Redesigning a minibinder for the transcriptional repressor DicA

Target, DicA: MDAIDRLFALVDEKYREQKDFAAEIGVSPSKVSQWKKRTSMSYTKYLPQIAAALGTTAEYILTGKEEKSPAPEGAGLTQEFARIFDQLSPQAQNEIIAEMLKRRRQEP

Starting binder, 92 residues: SDEEERERRKEELKNRLKNTISGMKEFLEEAGLDEEDAEALRIIIAALEEVLKGLNEDDDIDLDSVEAVLQILIKMYNRFLYPFFRDFFKNN

The predicted pose of the binder on its target:
């Protein structure tokens, strides 16, 4: 069961017709049909609107997993590092991850 | 102008997407994730690649929507990063 199967299971449950779903999220019925046929993957850029309309999460649509468990408990250094890390540019984040992976491999 | 600012923002988003995808791919390859987590990360990467494709192919794409999807997908990715950070600092 992939993301499209989950998406349209929810659509069929909530909407009588696919055009009603299309109207709610602001796309043409043709675009929704293309998603169902898997001839276009453009639904990904509408995930916030889709999740809101269906009463679910983007994570459930994409992976089939319900997400609830957030924060790790162990406070201190790891939590502060993660906070600072989130503020960095993607390039800096990548360099840090790469260096951490390299050092882990070098540790016997 | 507004057109120049939109193009500048669009190019910035493309660069953020490319760098984010590249980092996630390296993490997928090197972090030693179990198969369930690796598959979830592959799905996140594929979604980001479709968003980048939309930026390259759709001149009328809503840049606010791109930003929102990017933030959602990065939040999902961060759930793999925190255990990695925790284990790294525990062993050092």

The site spans two mostly helical regions of DicA. One sets L62 among the charged K45, E59, K65 and E67. The other offers the hydrophobic F81, F85, I97, M100 and L101, along with the polar D86 and N94. All structures and binding effects here come from computation rather than measurement. Each design edits the incumbent, the best binder so far, and is compared with it.

1. Is predicted binding worse or better with N19→Q, E26→L and A40→S? Result: Better. The longer Q19 keeps a backbone hydrogen bond to target N94 and bonds to it further. L26 settles against target A98 and L101, which glutamate only grazed, and the S40 hydroxyl bonds to target K65. Any of these could help, and all carry forward.

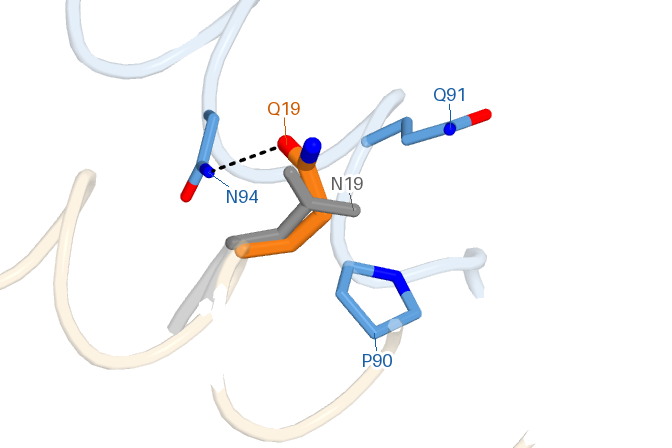
N19→Q beside target P90, Q91 and N94, with the old side chain gray, the new one orange and target residues blue. Only one of the repeated predictions is pictured each time, with dashes for its possible hydrogen bonds; some don't hold up in repeat predictions, and the text doesn't count them.

2. What happens to predicted affinity when I72→F and L73→V are introduced? Result: It falls sharply. In the incumbent, I72 rests on target P48 and L73 skims target L62. The new design cannot be placed reliably, so crowding by the larger ring is only a guess.

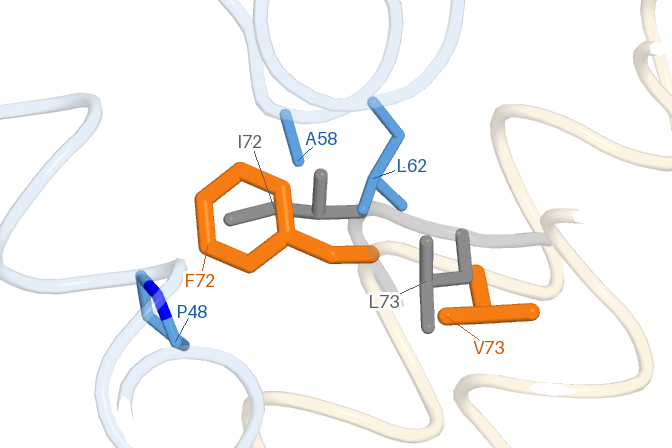
I72→F and L73→V near target P48, A58 and L62.

3. Do R16→K, L26→M, F27→R and F84→L reduce predicted binding? Result: Yes, greatly. The binder shifts, its Q19 loses its bonds to target N94, and position 26 leaves target A98 and L101. K16 lets go of target P90, though L84 keeps phenylalanine's partners. Bringing charged R27 against target I97 may contribute to the shift.

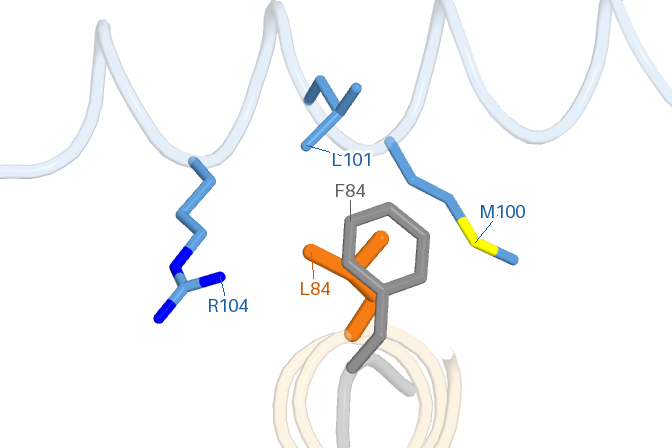
F84→L beside target M100, L101 and R104.

4. Are D37→W, L81→T, Y82→S and R86→Y likely to hurt the interaction? Result: Yes, probably severely. No dependable complex emerges. In the incumbent, L81 lies against target F85 and I97, and Y82 hydrogen-bonds to target D86; short polar replacements may fail to reach these partners.

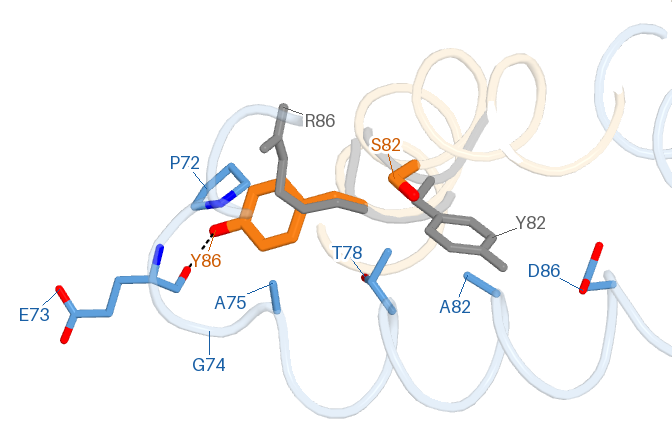
R86→Y and Y82→S near target T78, A82 and D86.

5. Is modelled binding worse or better with E30→K, E50→K, N78→F and F89→Y? Result: Neither; it is about unchanged. In a shifted pose, K30 loses the salt bridge to target R105, and K50 and Y89 disengage. F78 now covers target A82, F85 and D86, perhaps compensating. The incumbent stays.

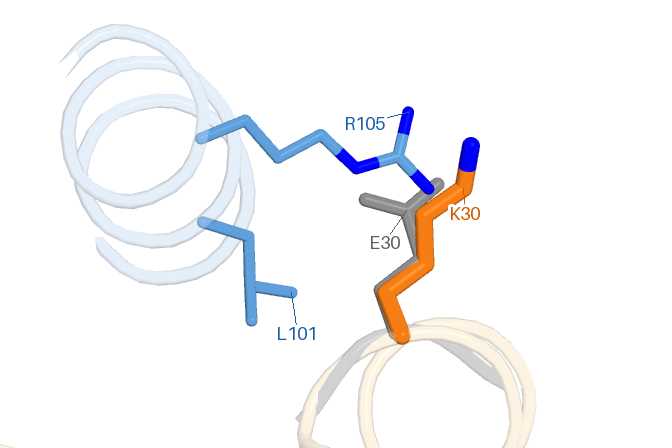
E30→K near target L101 and R105, with the old binder laid onto the new pose.

6. What happens to computed affinity with F27→L, I43→F, F84→Q and F89→Q? Result: It drops steeply, and the placement is uncertain. Binder F84 normally meets target M100, L101 and R104, while binder F89 meets target L77, T78 and F81. Polar glutamines plausibly suit these largely greasy patches poorly.

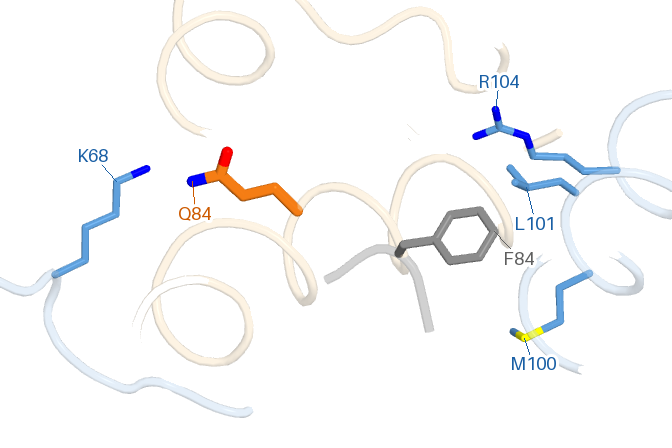
F84→Q near target M100, L101 and R104, with the variant laid onto the earlier pose.

7. Do R79→Y and F88→M reduce predicted binding? Result: Yes, by a wide margin. Tyrosine cannot replace R79's salt bridge to target E59, and methionine lacks the ring that F88 lays against target M100 and R103. Without a trustworthy structure, both explanations remain tentative.

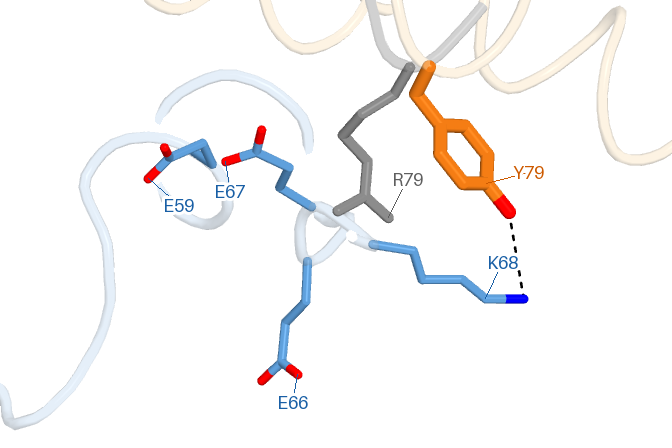
R79→Y beside target E59, E66, E67 and K68.

8. Are L81→I and F89→H likely to hurt the interaction? Result: Yes, the predicted loss is large. I81 keeps target I97 but loses target F85, and H89 retains only target L77. Since design 5 tolerates lost contacts at 89, leucine's shape at 81 may matter, though neither edit is isolated.

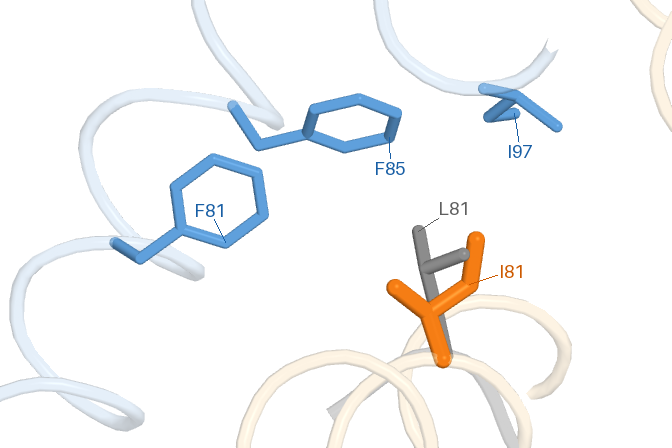
L81→I beside target F81, F85 and I97.

9. Is expected binding worse or better with I43→R, D58→S, L73→I and N78→D? Result: Far worse. R43 leaves target L62 and approaches target R6, while D78 sits near target D86, so like charges probably repel at both places. Salt bridges from binder D58 to target K45 and binder E36 to target K65 also disappear.

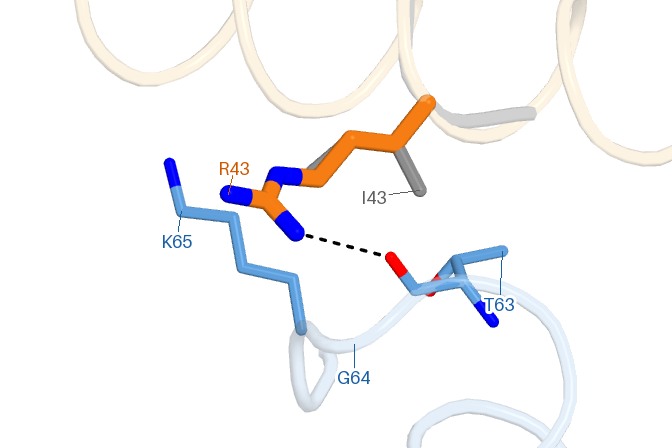
I43→R near target T63, G64 and K65, with the old binder laid onto the new pose.

10. What happens to predicted affinity with D37→Y, V51→D, R79→Y and F88→Y? Result: It falls a long way. Y79 trades the salt bridge with target E59 for contact with target P70, while Y88 still reaches target M100. Y37 and D51 stay peripheral. Together with design 7, this suggests that the charge at 79 matters.

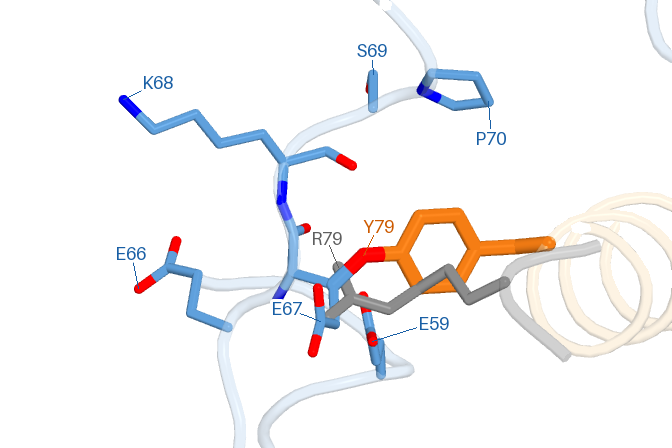
R79→Y near target E59, E67 and P70.

11. Do T20→Y, D34→S, N78→K and R86→A reduce modelled binding? Result: No, they increase it. Y20 lays its ring on target P90, and K78 forms a salt bridge with target D86, both previously faint contacts. S34 and A86 hardly engage the target, so they seem less likely causes. All four edits enter the incumbent.

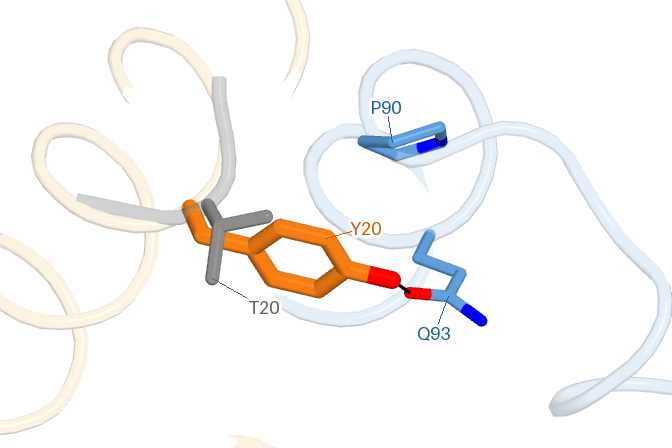
T20→Y beside target P90 and Q93.

12. Are E50→R, V51→M and A86→V likely to hurt the interaction? Result: Yes, it is expected to weaken. V86 gains target P72, but R50 loses target M41 and T44, and binder E36 and S40 release target K65. These losses may outweigh the gains, which include a salt bridge from binder D37 to target K68.

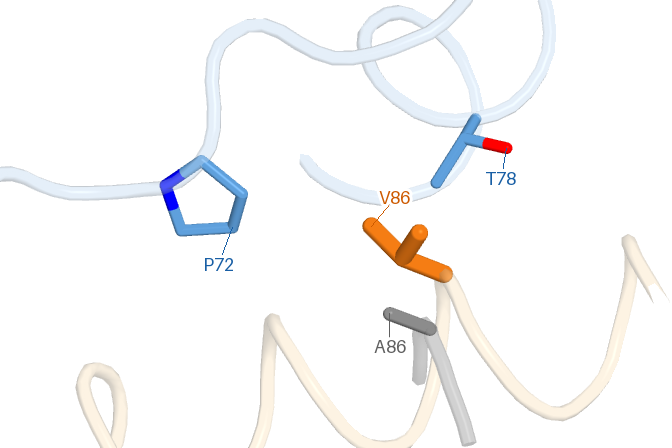
A86→V near target P72 and T78.

13. Is predicted binding worse or better with S22→Y and G54→D? Result: Better. Neither position previously held a lasting contact. Y22 only brushes target N94, whereas D54 lies against target K45, where its negative charge is plausibly welcome. Both edits carry forward.

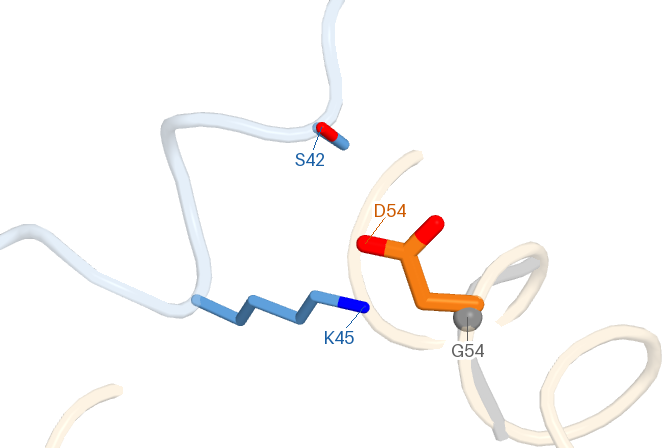
G54→D beside target S42 and K45.

14. What happens to computed affinity with E50→Q and M76→I? Result: It holds roughly steady. Q50 keeps target M41 and adds target T44, while I76 keeps target E59 but loses target L62. The effects may cancel or simply be small. The incumbent stays.

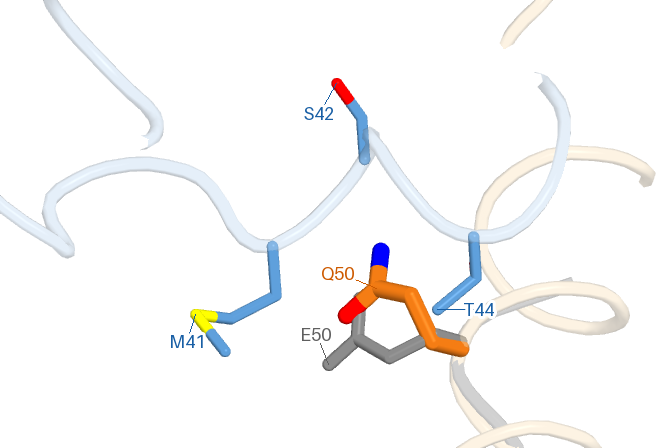
E50→Q beside target M41, S42 and T44.

15. Do S65→Y, I72→L, K78→R and A86→H reduce predicted binding? Result: Yes, they reduce it. Y65 gains a firmer contact with target Q49, R78 preserves the bridge to target D86, and H86 remains marginal. L72 loses target P48, but the contacts do not clearly explain the decline.

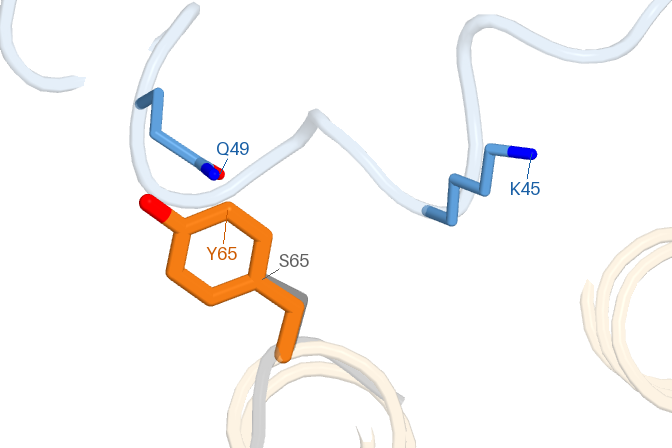
S65→Y beside target K45 and Q49.

16. Are Y20→T, D54→G, K78→R and Y82→T likely to hurt the interaction? Result: Yes, weaker binding is predicted. The reversions at 20 and 54 give up close contact with target P90 and K45, and T82 loses tyrosine's hydrogen bond to target D86. R78 keeps its salt bridge, so the shortened side chains seem likelier causes.

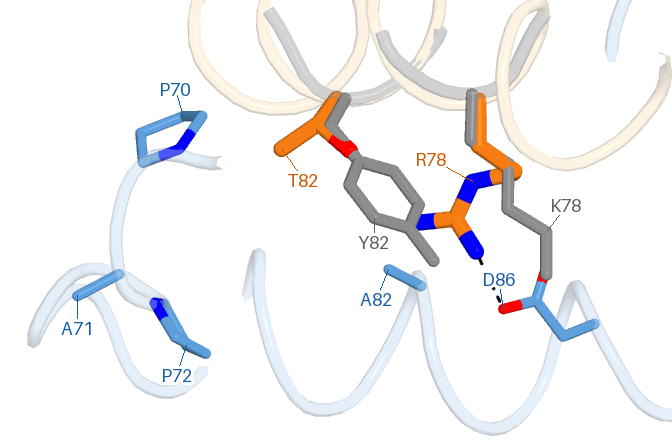
Y82→T and K78→R near target P72, A82 and D86.

17. Is modelled binding worse or better with E30→G, E50→Q, S65→I and I72→E? Result: Better. I65 presses against target K45 and Y46, offering nonpolar surface that serine lacks, and Q50 adds target T44. Yet G30 forfeits the bridge to target R105, and E72 leaves target P48 and nears the like-charged target E67, so contacts explain the gain only partly. All four edits are kept.

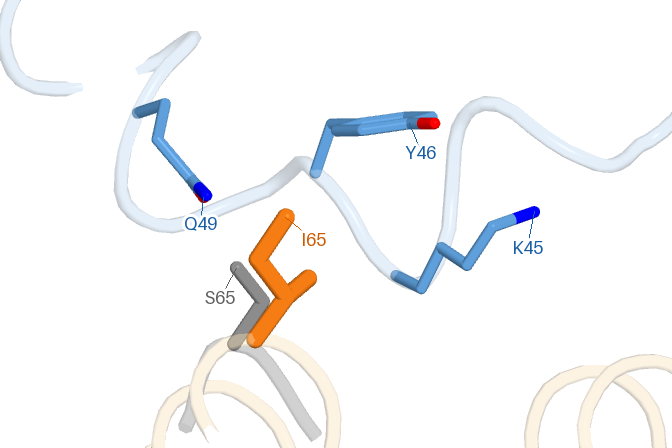
S65→I beside target K45, Y46 and Q49.

18. What happens to predicted affinity with R16→K and F27→A? Result: It stays about level. Position 16 only grazes target P90 either way. A27 gives up the ring's contact with target I97, which therefore appears dispensable. The incumbent stands.

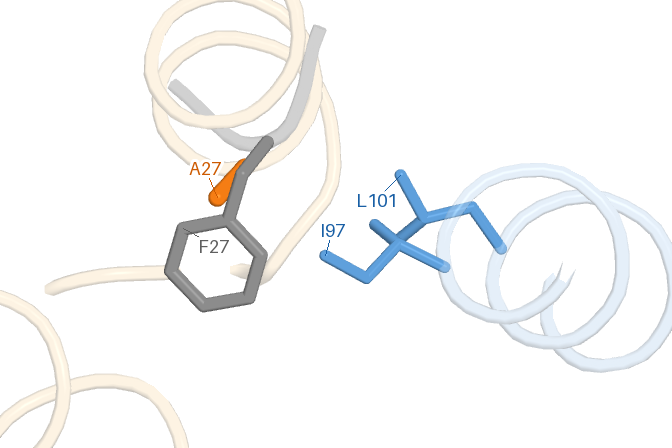
F27→A near target I97 and L101.

The best overall is design 17, which accumulates the edits of designs 1, 11, 13 and 17 and is predicted to bind far better than the start.

Final binder: SDEEERERRKEELKNRLKQYIYGMKLFLEGAGLSEEDAESLRIIIAALEQVLKDLNEDDDIDLDIVEAVLQELIKMYKRFLYPFFADFFKNN

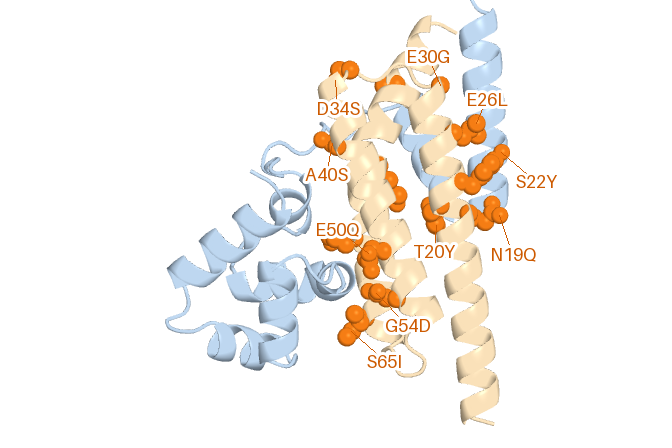
The final complex, with the target pale blue, the binder pale orange and side chains that differ from the start as orange spheres.

The predictions favor a binder whose third helix supplies large hydrophobic side chains, L81, F84, F85, F88 and F89, to the target surface around F81, F85, I97 and M100. Nonpolar binder I43 and M76 cover target L62, while binder Y20, L26 and I65 add contact with target P90, A98 and Y46, respectively.

Around these, they favor complementary charges: basic binder K78 and R79 facing target D86 and E59, and acidic binder E36 and D54 facing target K65 and K45. Binder Q19, S40 and Y82 provide hydrogen bonds to target N94, K65 and D86.

They disfavor designs with small or polar replacements at binder 81 and 84, short side chains at 82, tyrosine at 79, aspartate at 78, or arginine or phenylalanine at 43. Because every design combines edits, each of these preferences remains an inference.